A two-helix minibinder against a flatworm PAC domain-containing protein

The binder covered a stretch of β-strands on a PAC domain-containing protein from Platyhelminthes, with a short helix at one edge of the site and a polar loop at the other. All structures and effects described here came from computation, and none from experiment.

The target sequence was: MANARIVDYPIVYCNEGFAKLTGYNRVDIMQKSGSCAYLYGDQTSEEMKNRLMSALDNHTKEQLEILLYKKNRSPLWLMVHVAPVVNERAEVILILLTFRDITPLKTPLEDEESNKGGLSKIYVF

The 66-residue starting binder was: SLKENVEMILEFMADASQGFSRDVRRFLATSSPEKKRKYLAEIKMYATMYRRLAAALLNLLESAAN

Predicted starting complex, target first:
Amino acid sequence: MANARIVDYPIVYCNEGFAKLTGYNRVDIMQKSGSCAYLYGDQTSEEMKNRLMSALDNHTKEQLEILLYKKNRSPLWLMVHVAPVVNERAEVILILLTFRDITPLKTPLEDEESNKGGLSKIYVF
Amino acid sequence: SLKENVEMILEFMADASQGFSRDVRRFLATSSPEKKRKYLAEIKMYATMYRRLAAALLNLLESAAN
Repeated sequence: MANARIVDYPIVYCNEGFAKLTGYNRVDIMQKSGSCAYLYGDQTSEEMKNRLMSALDNHTKEQLEILLYKKNRSPLWLMVHVAPVVNERAEVILILLTFRDITPLKTPLEDEESNKGGLSKIYVF
Repeated sequence: SLKENVEMILEFMADASQGFSRDVRRFLATSSPEKKRKYLAEIKMYATMYRRLAAALLNLLESAAN
């Protein structure tokens, strides 16, 4: 058994919203792991890293808030939703990660409608 | 649900197909070797996205047909 989940969570699809959100271009993102390790930074919670990896490894639903970092190193608070996609034989075929920018909610500024625009999404396998 | 998953994958396939076609046209329209290399990298990315999404969609449909 290889530790393939760390190396082999290739990104199947990444929408333009995720590229804009993170500051990486789509071509580069498609070369990265769906684990999102390239977005970790100094203040990223080890507990949240472990919860995200566990959800990927175990093919389980998860929702968590995690501090990540854009390419320019600015902080980026994200709500991450992990959702396995299964076929009729209960086999996992994709894992959908959905990201919502909650950085405004981590500041003293009120945010009445934060669901405008498309969600940032990646698929991994 | 199956329907929701299929519709979502179809949406992403359409995005990849549109990006592919657009970048092929941009590749043909530029004389810059640097831009040609950039567009080609994006074309390859979109082709990879489409192939992988189509495989996932086929898996869903075949599983549902059996």

Each variant was built on the incumbent, the best design up to that point, and compared with it. All mutations were in the binder.

M8L: no predicted change in binding. On the first helix, methionine and leucine alike only grazed target L96, so one hydrophobic side chain apparently stood in for the other. The starting design remained the incumbent.

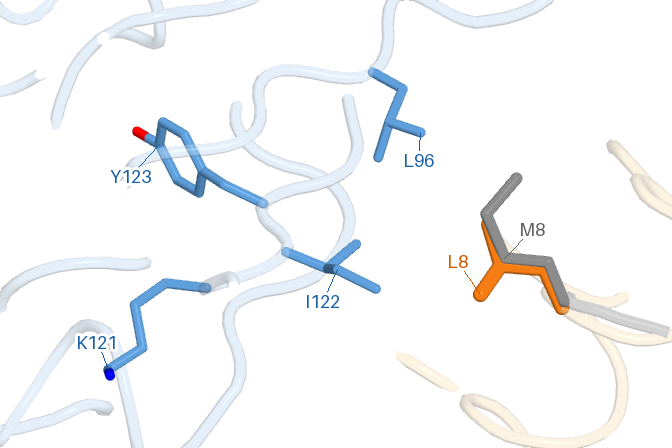
M8L is shown beside target L96, K121, I122 and Y123, with the old side chain gray, the new one orange and target residues blue. Throughout, dashed lines are the polar contacts of just the one model drawn; the text follows the consensus of the predictions, so the two can differ.

A56E made predicted binding much weaker. On the second helix, A56 had rested against target L94. Glutamate still touched that leucine, but binder I9 lost it, and binder N59 came away from target N87 and I93. A long, charged side chain probably fitted this hydrophobic spot poorly and displaced its neighbours. Alanine stayed.

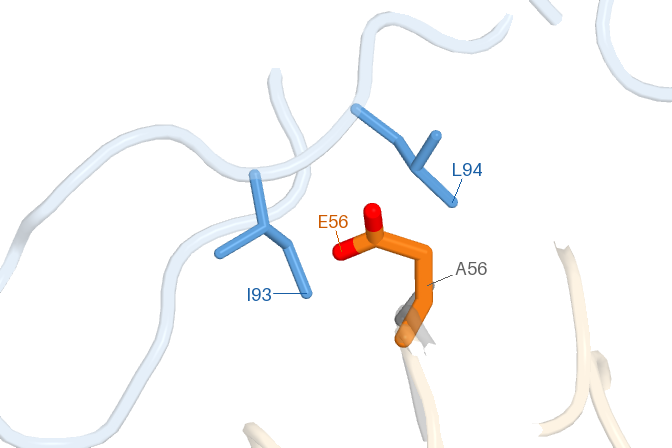
A56E is shown with target I93 and L94.

Binding with S63E was predicted to hold. Near the end of the second helix, serine had hydrogen-bonded to the backbone of target E88 and R89. Glutamate traded those bonds for a salt bridge to R89, while coming close to the like charge of target E91. The gains and costs may have cancelled, and serine was kept.

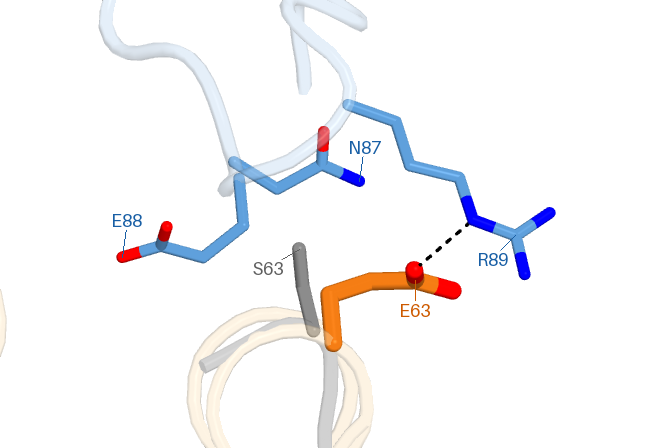
S63E is shown with target N87, E88 and R89.

It seemed from the model that N59H with A64L left affinity much lower. Histidine kept the contact with target I93 but lacked the asparagine's hydrogen bond to target N87, while position 64 only brushed target E88 either way. Binder D15 also lost its salt bridge to target R26, and binder S63 its bond to the R89 backbone. The blame could not be divided, and both mutations were dropped.

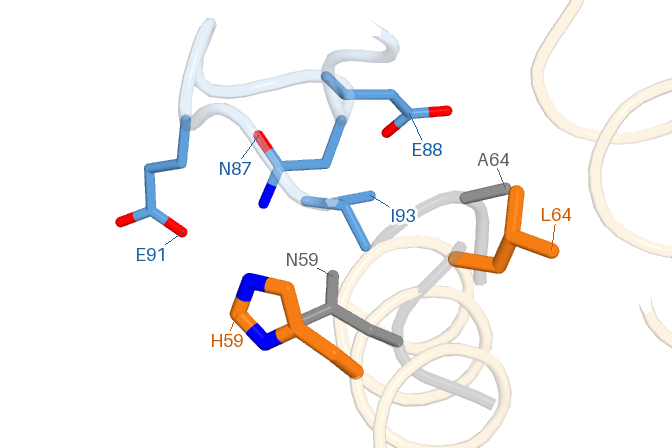
N59H and A64L are shown with target N87, E88, E91 and I93.

F12L with L53D: a much worse binder by prediction. On the first helix, leucine retained the phenylalanine's contact with target Y13 and also reached Y123. On the second, L53 had nestled against target V12 and Y13, which aspartate scarcely met. A charge in that hydrophobic patch was the likelier cause, though it was not tested alone. Neither mutation was kept.

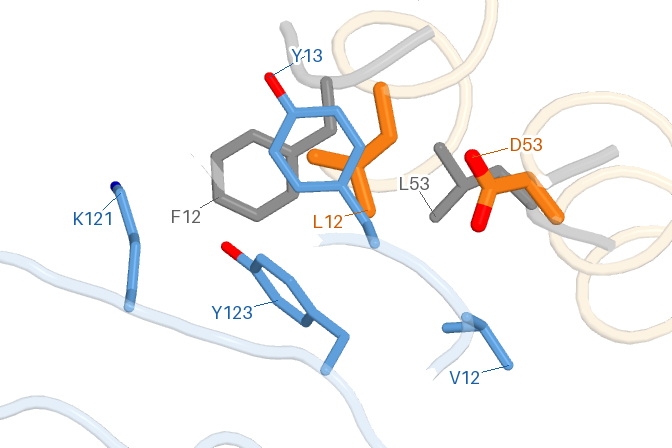
F12L and L53D are shown with target V12, Y13, K121 and Y123.

D15H made computed binding far weaker. From the first helix, aspartate had lain against target Y13, hydrogen-bonded to it and formed a salt bridge with target R26. Histidine kept only a faint touch on Y13. The site evidently suited a short, negatively charged hydrogen-bond acceptor, and D15 stayed.

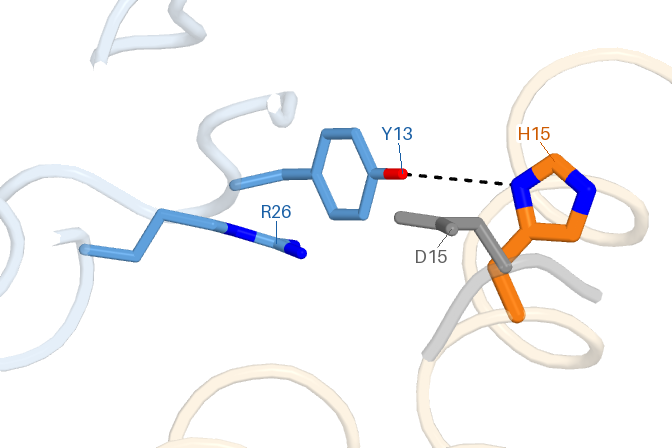
D15H is shown with target Y13 and R26.

Predicted binding with L53F worsened sharply. Leucine had fitted against target V12 and Y13, whereas the phenylalanine variant could not be placed reliably on the target. Hydrophobicity alone was apparently insufficient, perhaps because the rigid ring needed too much room. Leucine was retained.

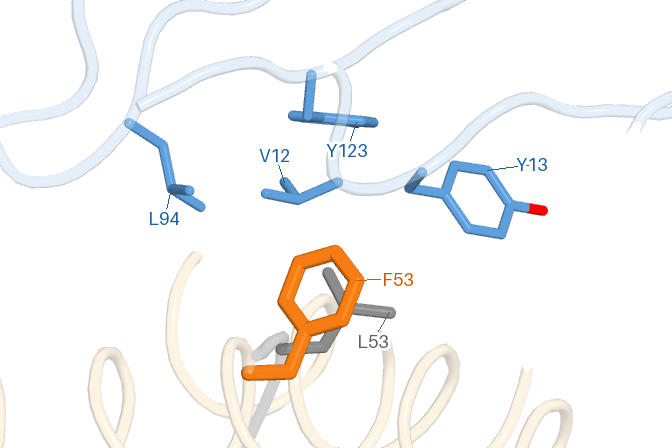
L53F is shown with target V12, Y13, L94 and Y123.

S63A appeared to leave modelled affinity where it was. Alanine touched target N87 and R89 without the serine's hydrogen bonds to the loop backbone, and binder I9 slipped off target L94. As with glutamate, those hydrogen bonds seemed dispensable. The incumbent was unchanged.

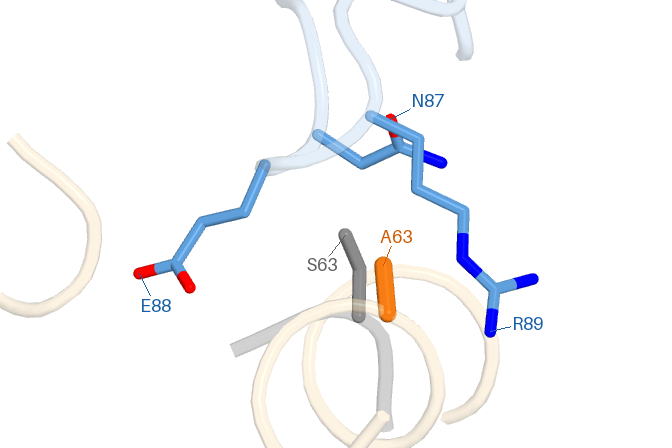
S63A is shown with target N87, E88 and R89.

Y46A with L53W: a far worse predicted binder. On the second helix, Y46 had only skimmed target R26, while L53 had sat against target V12 and Y13. The variant had no dependable bound arrangement. Crowding by tryptophan would agree with the phenylalanine result, although losing the tyrosine may also have mattered. Both were discarded.

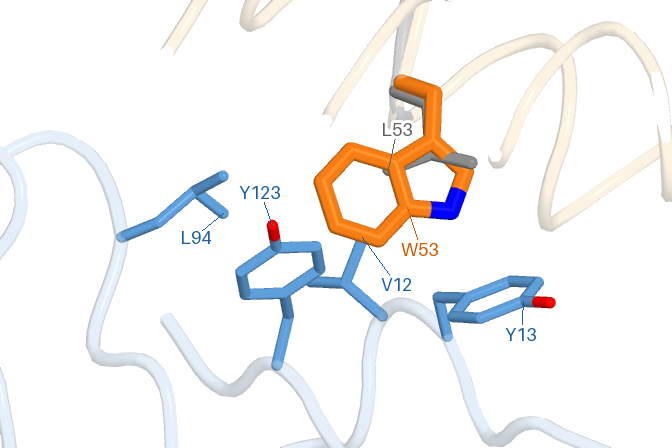
L53W is shown with target V12, Y13, L94 and Y123, with the variant laid onto the earlier design's pose.

D23S with R52H made predicted binding stronger. Position 23 had no lasting contact with the target in either form. On the second helix, histidine stayed against target V12 but gave up the arginine's hydrogen bond to the backbone of target I11. Binder E42 also left target V27, and binder L53 left V12. These losses did not explain the gain, and neither mutation could be credited alone. The pair entered the incumbent.

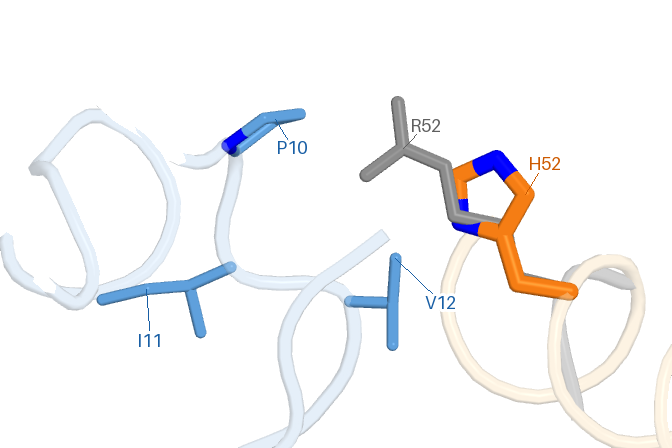
R52H is shown with target P10, I11 and V12.

Binding with E42P and L60E worsened greatly in the prediction. E42 had been marginal to target V27, whereas L60 had leaned on target N87 and I93. No trustworthy complex emerged. Proline could have disturbed the second helix, and glutamate put a charge where leucine had covered an isoleucine, so either might have been responsible. Neither was carried forward.

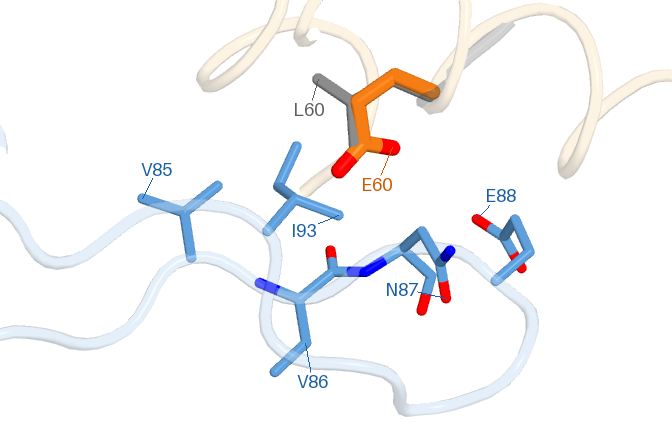
L60E is shown with target V85, V86, N87, E88 and I93, with the variant laid onto the earlier design's pose.

M45F seemed to leave computed affinity far lower. Methionine had reached from the second helix across R26, V27 and M30 on the target's helix. With phenylalanine the binder's position became uncertain, suggesting that a flexible chain could follow this surface where a bulky ring could not. M45 stayed.

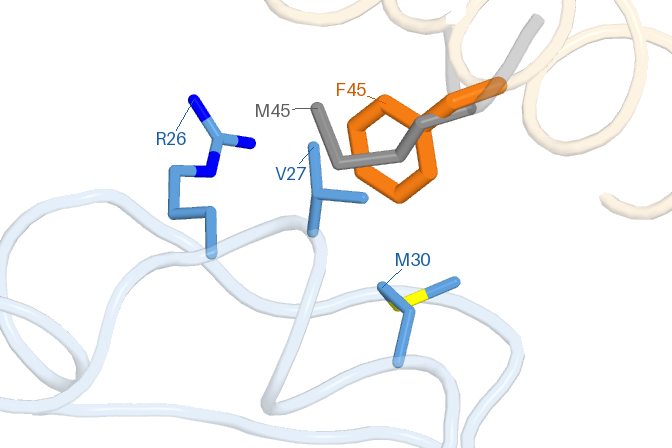
M45F is shown with target R26, V27 and M30.

F12A: a better binder by prediction. In the incumbent, phenylalanine had contacted target Y13, K121 and Y123. Alanine kept only Y13, but binder M8 now settled against target L96. Removing the ring may have let the first helix seat more comfortably. F12A joined D23S and R52H in the incumbent.

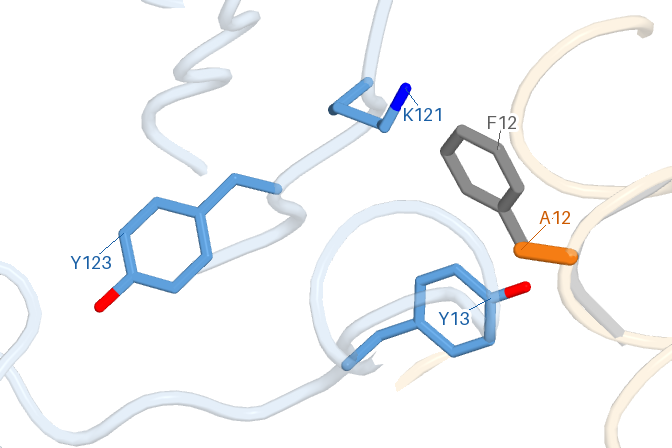
F12A is shown with target Y13, K121 and Y123.

M45Q with H52Q made predicted binding weaker. Glutamine at 45 still met target V27 and M30 but no longer R26, and glutamine at 52 added target F125 to the V12 contact. Binder M8 and L53 gained contacts too. A polar amide may have been a poor substitute for methionine against the target's helix, though the mutations were not separated. Both were rejected.

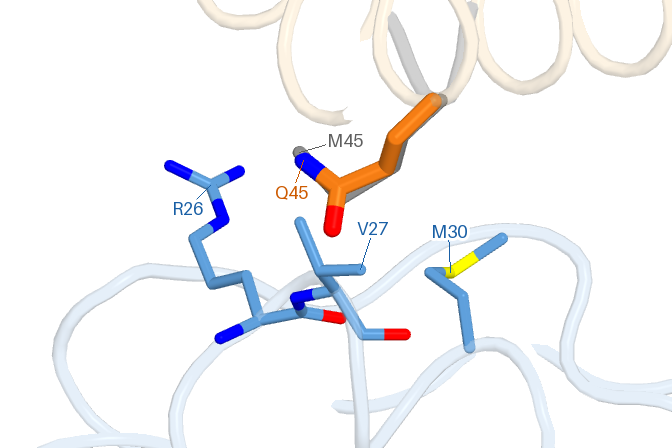
M45Q is shown with target R26, V27 and M30.

Modelled binding with E11N and A12I worsened steeply. Neither residue at binder position 11 engaged the target consistently. Isoleucine at 12 touched target Y13 and Y123, and binder Y46 gained a hydrogen bond to target R26, but binder M8 lost target L96 and binder L53 lost Y13. Renewed bulk at 12 plausibly unseated the first helix, although E11N could have contributed. The incumbent stood.

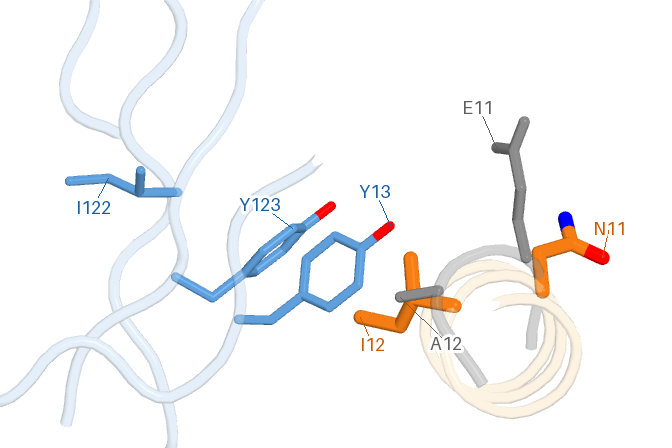
A12I and E11N are shown with target Y13, I122 and Y123.

M8L with H52R appeared to leave predicted affinity about where it was. Leucine kept the contact with target L96 and formed a backbone hydrogen bond to target Y123. Arginine met target V12 and F125, and binder E11 gained a salt bridge to target K121. The added contacts brought no clear benefit, and neither mutation was adopted. Since arginine returned without an evident cost, histidine at 52 did not look essential.

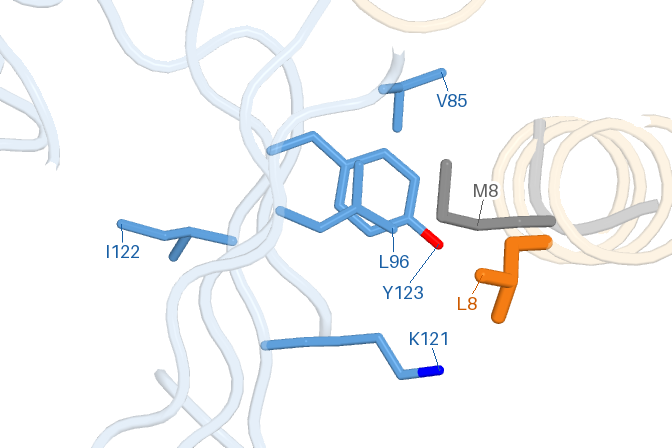
M8L is shown with target V85, L96, K121, I122 and Y123.

The best design overall carried F12A, D23S and R52H. It had a confidently modelled interface and was predicted to bind far better than the start.

Its sequence was: SLKENVEMILEAMADASQGFSRSVRRFLATSSPEKKRKYLAEIKMYATMYRHLAAALLNLLESAAN

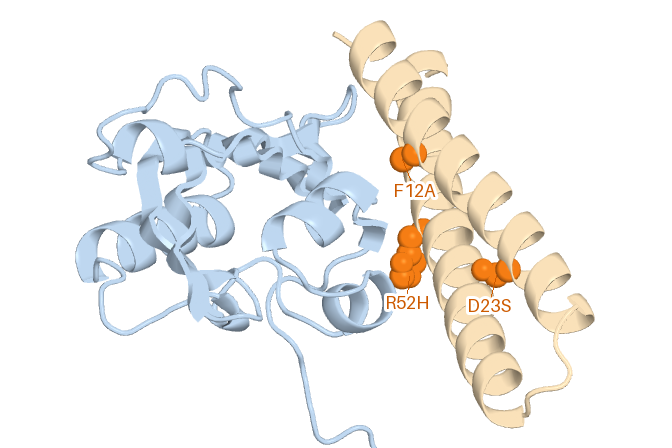
The final complex is shown with the target pale blue, the binder pale orange and the side chains that differ from the start as orange spheres.

The predictions favored a snug hydrophobic interface with a few polar anchors. Around target Y13, the binder did best with aspartate at 15, which also paired with target R26, alanine at 12 and leucine at 53. The target's helix suited flexible methionine at binder position 45, with M49 alongside. Across the target's strands, binder I9 and A56 met L94, and methionine or leucine at 8 met L96. Binder N59 and L60 covered target N87 and I93, though they were only changed alongside other positions. Position 63 accepted serine, alanine or glutamate, and 52 appeared to accept histidine or arginine.

The predictions disfavored aromatic rings at binder positions 12, 45 and 53, histidine in place of D15, and glutamate at 56. Acidic residues at 53 and 60 were also suspect, on the evidence of paired mutations. Extra contacts alone were a poor guide to better predicted binding.